Designing a minibinder for a Pseudomonas GGDEF domain-containing protein

The target is a GGDEF domain-containing protein from Pseudomonas.

Target sequence: MPGVANDVTERQLAAHAAEHMAVTDLLTGVGNRRGLMKRLDQSMRIVESDPGYSCGLVMLDLDRFKQANDTYGHAVGDKVLQHVASLLTELGRQSDYVARLGGDEFVVLLEGTARREGIERVLDRFLQRVNEPIRIESGVEVSIGASLGVAILNRHAQSAEDLLQRADSAMYQAKHSGRNCYRFHNG

Starting minibinder: MSRRLTEEERIMIRVKLGRIRRYLRYFATGKASEEDIEDFIRFLENFIEYLREVLERIEREAQ

In silico complex, binder last:
């Protein structure tokens, strides 16, 4: 009987590891694009069954990230991405979800903070923290900012695609209104 | 026919296309700065990398 129980446990652990790898960004340890879409599908299902459910979808990219890469090389840029991912995870709650889509683009689902004021508090603190110089092991300090767009997922959202488009549009507006700030999509 | 996009891939591509349309309208205004151009180039590089990943998945599943 020991061999059978041990085989089942090992198979369950391997299956969990494979699932984790499939939805995890290898550089930062946060979710990847597939993990985001999976979590967003789950949130959309909750909206269908609970009309009071809402969350904030935040899309962001980093200001001056290319300059950091050009000046200090990709190894430093990778450290910057890891630092940003840590900040987003630290400032979120257990129920929140962080993903990296590639390059310097991140998405955050702020569940349970769908009210504008709650989202603003999180983003204000994130901007304060990301604006602090990032100290790399070599003694190099890197300064960046972030441009963020927010769209609200609630019973009025039409689709995951529409939500992502709205957040992306708001992020674009942040970039062109001075960068290092956030904007909410209309409504 | 191994060349079908997944629903996730279609969504991501359409989101990226939306941003391209916004950049094109903005560049037509003549107000784009050097930083705006650098941002657009970086965006295009990331989008190309994503499309290469999609193509690799399609080719892998066709084998």
């Amino acid at each position: 009987m020991p061999g059978v129980a041990n085989d089942v446990t090992e198979r369950q652990l391997a299956a969990h590891a494979a699932e984790h790898m499939a939805v995890t960004d290898l550089l930062t340890g946060v979710g990847n694009r597939r993990g985001l879409m999976k979590r967003l599908d789950q949130s959309m299902r909750i909206v269908e069954s609970d009309p009071g459910y809402s969350c904030g979808l935040v899309m962001l990219d980093l200001d001056r990230f290319k300059q950091a890469n050009d000046t200090y090389g990709h190894a430093v840029g990778d450290k910057v991405l890891q630092h940003v991912a840590s900040l987003l995870t630290e400032l979120g709650r257990q129920s929140d979800y962080v993903a990296r889509l590639g390059g310097d683009e991140f998405v955050v689902l702020l569940e349970g903070t769908a009210r504008r004021e709650g989202i603003e508090r999180v983003l204000d603190r994130f901007l304060q923290r990301v604006n602090e110089p990032i100290r790399i092991e070599s003694g190099v300090e890197v300064s960046i900012g972030a441009s963020l767009g927010v769209a609200i997922l609630n019973r009025h959202a039409q689709s995951a695609e529409d939500l992502l488009q709205r957040a992306d549009s708001a992020m674009y507006q942040a970039k062109h209104s001075g960068r290092n700030c956030y904007r909410f999509h209309n409504g | 026919m191994s060349r079908r996009l997944t629903e996730e891939e279609r969504i991501m591509i359409r989101v990226k296309l939306g941003r391209i349309r916004r950049y094109l309208r903005y560049f037509a205004t003549g107000k784009a700065s050097e930083e705006d151009i650098e941002d657009f180039i970086r965006f295009l590089e990331n989008f190309i990398e994503y499309l290469r990943e999609v193509l690799e998945r399609i080719e892998r599943e066709a084998q």

All structures and binding outcomes here are computed predictions, not measurements.

The first step combines M12->I and R19->M in the binder's first helix, and the predicted consequence for complex formation is a large loss. In the starting design, M12 rests against target R33, while R19 forms salt bridges with target E105 and D168. The variant cannot be placed reliably on the target. Removing a positive charge from between acidic residues is a plausible cause, but the isoleucine may share the blame. The starting design remains the running best.

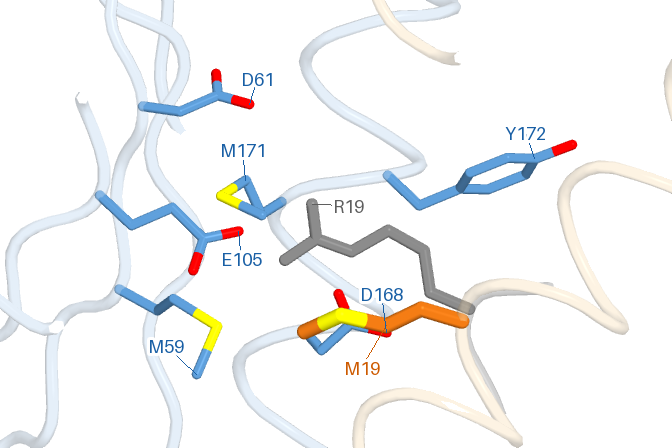
R19->M near target E105, D168 and Y172, with the old side chain in gray, the new one in orange and target residues in blue. Here and below, any dashes link polar atoms that lie close in one sampled model; the description keeps to bonds found in a majority of the models.

The next step is E35->Q in the second helix, and the short version is likely no change in binding. Binder E35 forms a salt bridge with R179 in a target loop. Glutamine gives up the charge but still lies against that arginine. The bridge seems dispensable, perhaps because binder D36 and D39 also pair with R179. A tie does not displace the running best, so E35 stays.

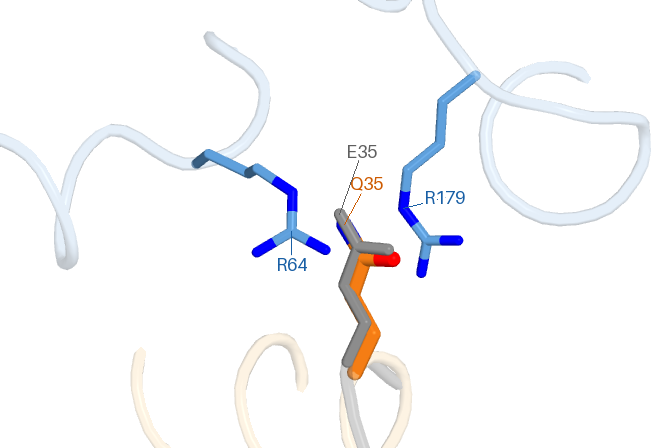
E35->Q beside target R64 and R179.

The I11->N swap is predicted to compromise affinity severely. Binder I11, in the first helix, sits against target M37 and E161, and with asparagine there the model finds no convincing complex. This swap comes alone, so the position clearly matters. A small polar amide is probably a poor cover for a greasy methionine, and asparagine is also less comfortable in a helix. I11 is kept.

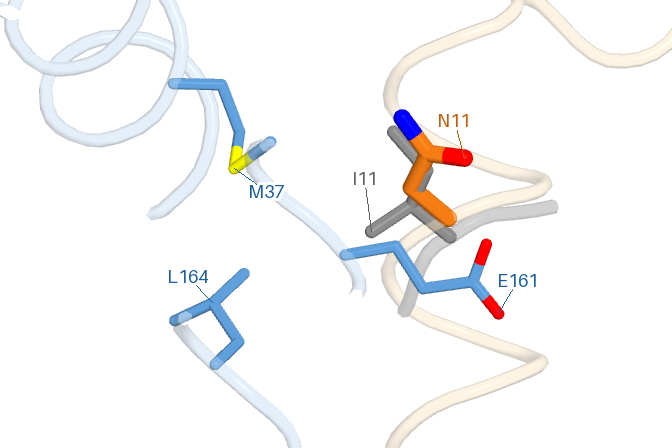
I11->N among target M37, E161 and L164.

The computed binding call for D39->G is a loss. From the second helix, binder D39 makes salt bridges with target K175 and R179, whereas glycine has no lasting contact with the target. The cost may reflect both the missing charge pairs and the flexibility that glycine brings to a helix. The running best keeps D39.

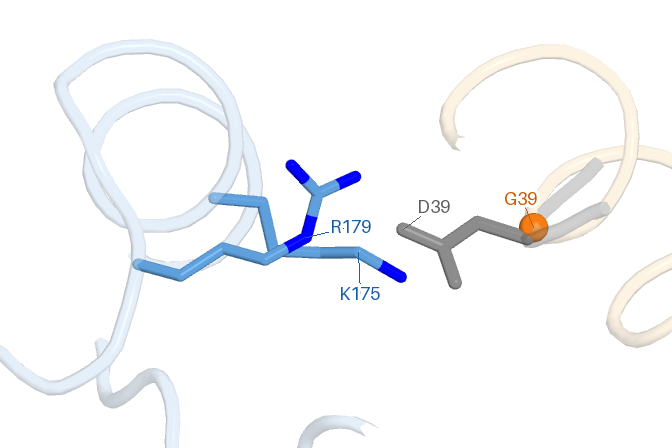
D39->G facing target K175 and R179.

Think of M12->P together with F43->L as a large predicted downgrade to binding. Proline still meets target R33, and binder position 43, in the second helix, only grazes target E105 with either side chain. The changes show up elsewhere: binder E8 leaves target R34 and M37, and binder R14 loses its hydrogen bond to target Q165. Like charges also approach, with binder E7 near target E161 and binder R57 near target R34. Proline may distort the first helix, though the leucine could also disturb the binder's own packing. Neither swap is kept.

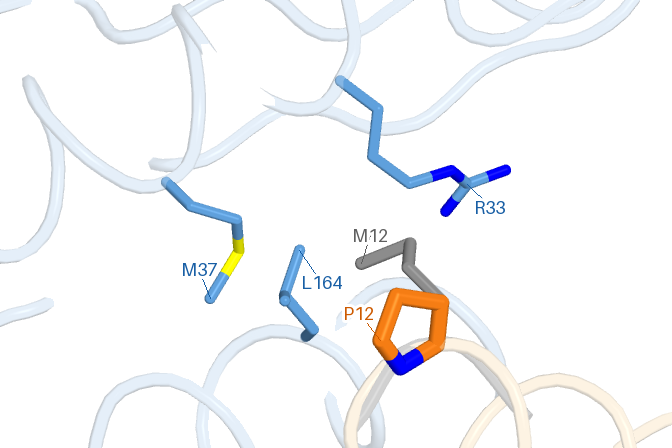
M12->P near target R33, M37 and L164.

E7->P with I48->A leaves an equally good binder, by prediction. Neither position holds on to the target before or after, and the only contact lost is between binder E8 and target R34. Position 7 lies near the beginning of the first helix, where proline is generally easier to accommodate than farther along. The running best is unchanged.

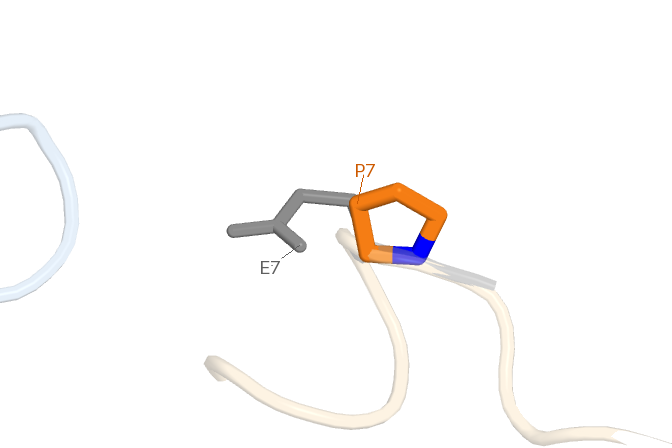
E7->P, with no target residue close enough to be drawn.

For E53->Y, the predicted effect on complex formation is a loss. Binder E53, late in the second helix, forms a salt bridge with target R33, and tyrosine finds no stable contact in its place. The hydrogen bond from binder D36 to target H176 also disappears. An aromatic ring can stack on an arginine, but this site appears to be better served by an opposite charge. E53 stays.

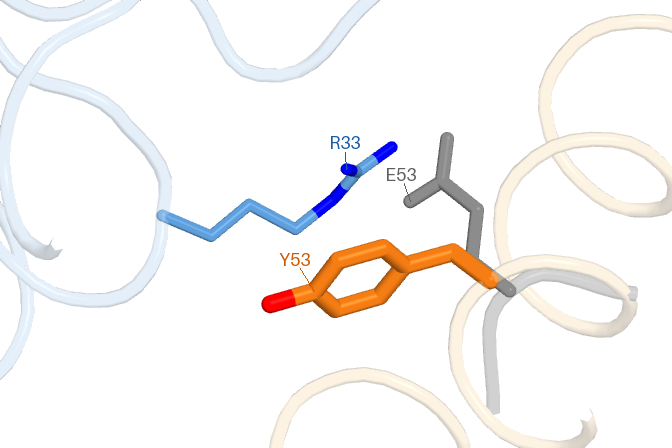
E53->Y beside target R33.

The short version for M12->F is likely better binding. Where methionine touches only target R33, phenylalanine also reaches target M37, L101 and L164. Binder V15 picks up L164 as well, while binder I11 gives up M37. The broad, rigid ring appears to fill a hydrophobic hollow, formed by target helices and a strand, that methionine leaves partly empty. This design becomes the running best, and F12 is carried forward.

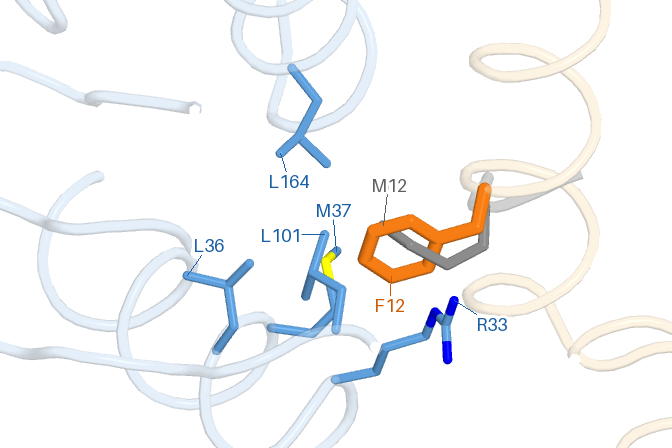
M12->F among target R33, M37, L101 and L164.

The paired swaps V15->I and R22->L, both in the first helix, are expected to leave affinity about where it is. Isoleucine touches the same target residues as valine: L164, Q165 and D168. Leucine loses the arginine's salt bridge with target D168 and its contact with S169, but keeps the packing and backbone hydrogen bond with target Y172. Binder R19 also loses its bridge to target E105. The tie suggests that position 22 can do without its charge, although the swaps could offset each other. Neither is adopted.

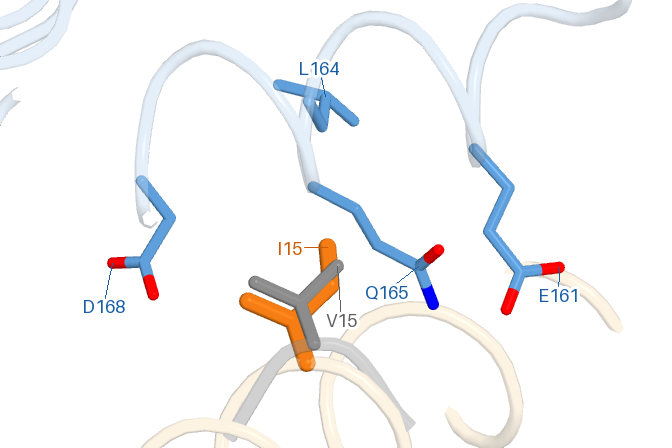
V15->I against target L164, Q165 and D168.

The binding call for Y26->L with R42->N is a predicted gain. In the first helix, binder Y26 lies against target H176, while leucine only brushes H176 and Y172. In the second, binder R42 forms a salt bridge with target D104, while asparagine rests on target K66 instead. The neighbors adjust: binder E45 gains a salt bridge with K66, binder N46 a hydrogen bond to D104, and binder D36 close contact with H176. Shorter side chains may let the second helix settle more snugly, but neither swap can be credited separately. Both join F12 in the new running best.

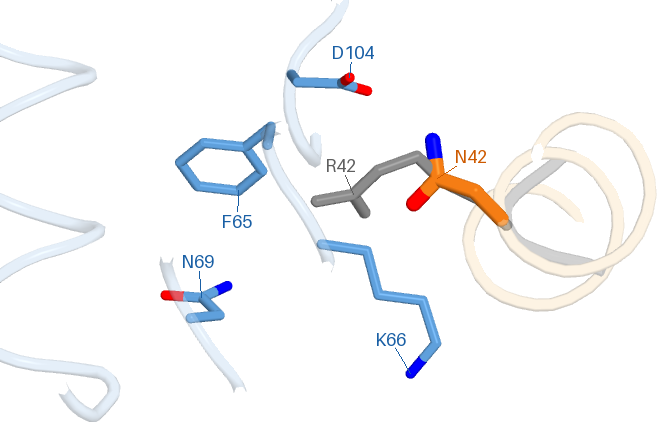
R42->N near target K66 and D104.

Think of G18->K as a neutral swap for predicted binding. Glycine at this first-helix position makes no persistent contact. Lysine reaches target Q165, while binder V15 loses touch with target L164. There is evidently room for a long side chain, but a new contact does not necessarily bring a benefit. G18 stays.

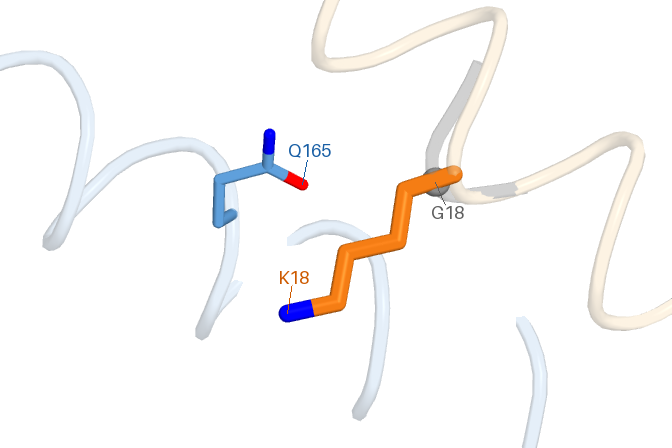
G18->K beside target Q165.

Combining V15->I with G18->K leaves the binder about as good as the running best in the model. Isoleucine keeps the valine's partners, and lysine now only skims target Q165. Binder E53 loses its bridge to target R33, and binder E7 comes close to the like charge of target E161. Since G18->K alone is also a tie, the extra carbon at position 15 seems to matter little. Neither swap is carried forward.

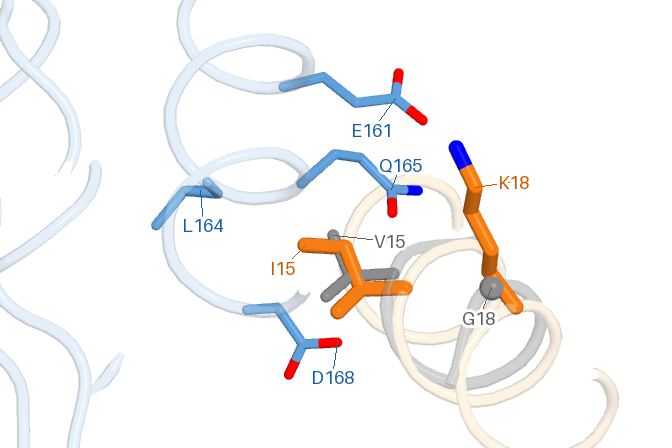
V15->I and G18->K near target E161, L164, Q165 and D168.

With F12->R and E38->D, the computed consequence for complex formation is a large loss. Arginine still touches target R33 and L101, and adds a hydrogen bond to the L101 backbone and a salt bridge with target E105. However, it abandons target M37 and L164 and puts a positive charge beside R33. In the second helix, the shorter aspartate loses the hydrogen bond from binder E38 to target Q67. The new polar bonds probably cannot repay the lost hydrophobic fit, which agrees with the gain from M12->F, though D38 may contribute. Both swaps are dropped.

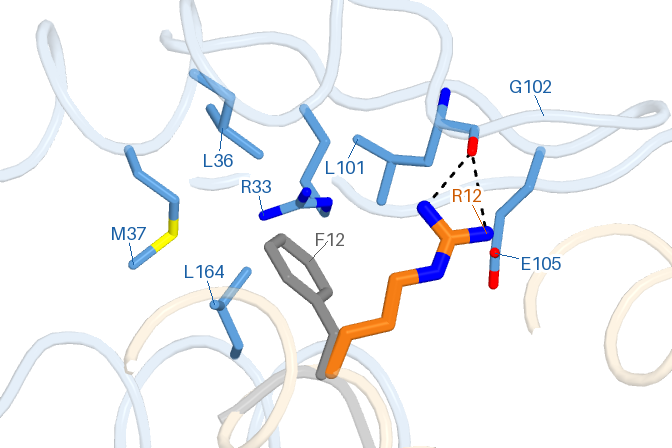
F12->R among target R33, M37, L101, E105 and L164.

For Y23->F with Y50->W, the short version is likely worse binding. Binder Y23, in the first helix, touches target Y172 and H176, but phenylalanine keeps only Y172. Tryptophan at position 50, in the second helix, lies against target R33 just as tyrosine does. Elsewhere, binder K16 loses its bridge to target E105, binder R19 its contact with Y172, and binder R22 its hydrogen bond to target S169. Even conservative aromatic swaps seem able to shift a helix, but the contacts do not reveal which is responsible. Both tyrosines stay.

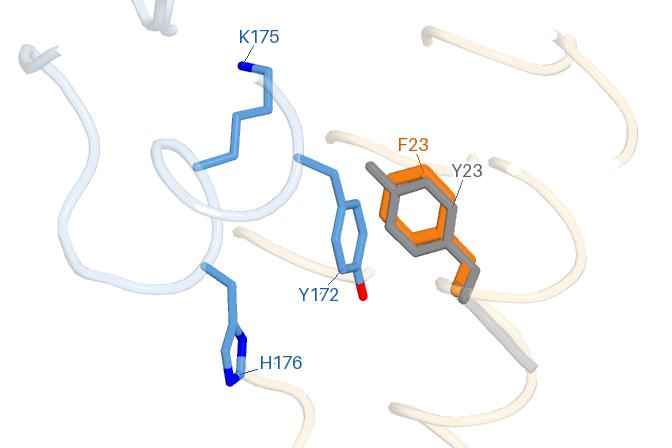
Y23->F near target Y172, K175 and H176.

V15->E and N46->E together are predicted to compromise affinity heavily. In the running best, V15 sits against target L164, Q165 and D168, and N46 makes a hydrogen bond to target D104. The variant yields no trustworthy bound arrangement. Each swap would put a negative charge beside a target aspartate, so repulsion at either site is a reasonable inference. Neither is kept.

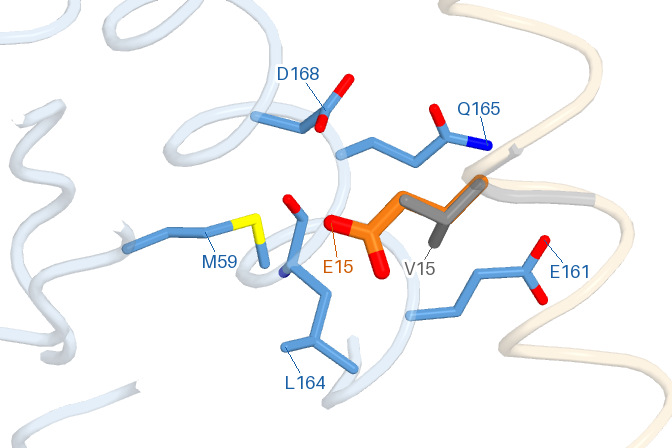
V15->E near target L164, Q165 and D168, with the variant laid onto the earlier design's pose.

The modelled binding call for V15->I with R22->Y is essentially no change. Isoleucine keeps target L164 and D168 but lets go of Q165, and binder R19 no longer presses against D168. Tyrosine reproduces the arginine's contacts with target S169 and Y172, hydrogen bonds included. As with leucine, position 22 appears to tolerate an uncharged side chain that lies against Y172. The running best stands.

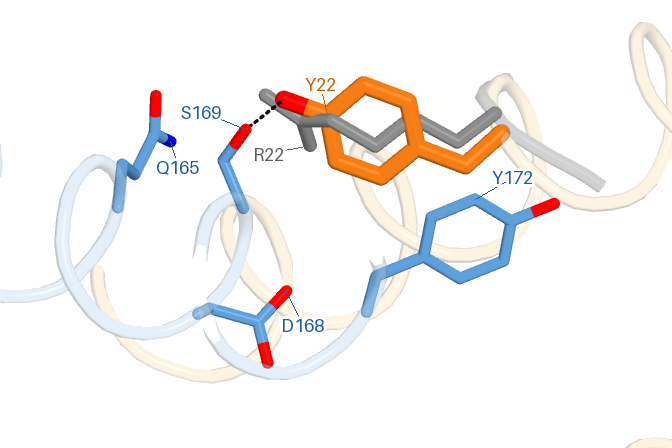
R22->Y near target D168, S169 and Y172.

The best design overall carries M12->F, Y26->L and R42->N. It is predicted to bind better than the starting design, and its interface is modelled with confidence.

Final minibinder: MSRRLTEEERIFIRVKLGRIRRYLRLFATGKASEEDIEDFINFLENFIEYLREVLERIEREAQ

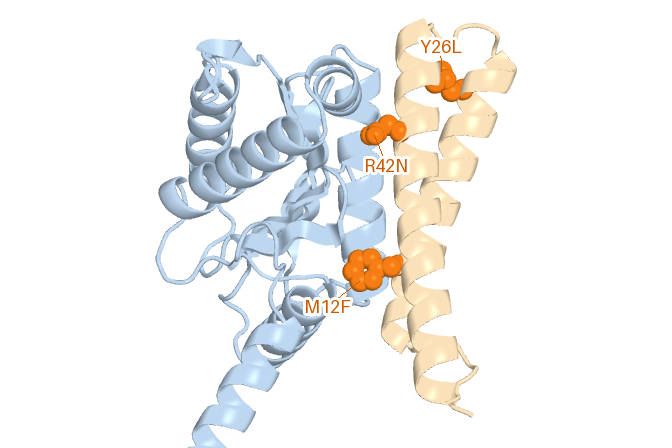
The whole final complex, with the target in pale blue, the binder in pale orange and the side chains that differ from the start as orange spheres.

The predictions favor a hydrophobic anchor on the binder's first helix: phenylalanine at 12 against target R33, M37, L101 and L164, isoleucine at 11, and valine or isoleucine at 15. Around it, the favored design matches the target's charges. Binder K16 and R19 face target E105, with R19 also reaching D168, while binder D39 faces K175 and R179, E45 faces K66 and E53 faces R33. Of these pairings, only those of D39 and E53 are supported by single swaps. The predictions also favor leucine at 26 and asparagine at 42 as a pair, with N46 free to meet target D104 and tyrosines retained at 23 and 50. Binder positions 7, 18, 22, 35 and 48 appear more forgiving.

The predictions argue against a small polar residue at 11, glycine at 39 and tyrosine in place of the acid at 53. On the weaker evidence of paired swaps, they also discourage proline or a positive charge at 12, loss of the arginine at 19, and acidic side chains at 15 and 46, where the target already presents a negative charge.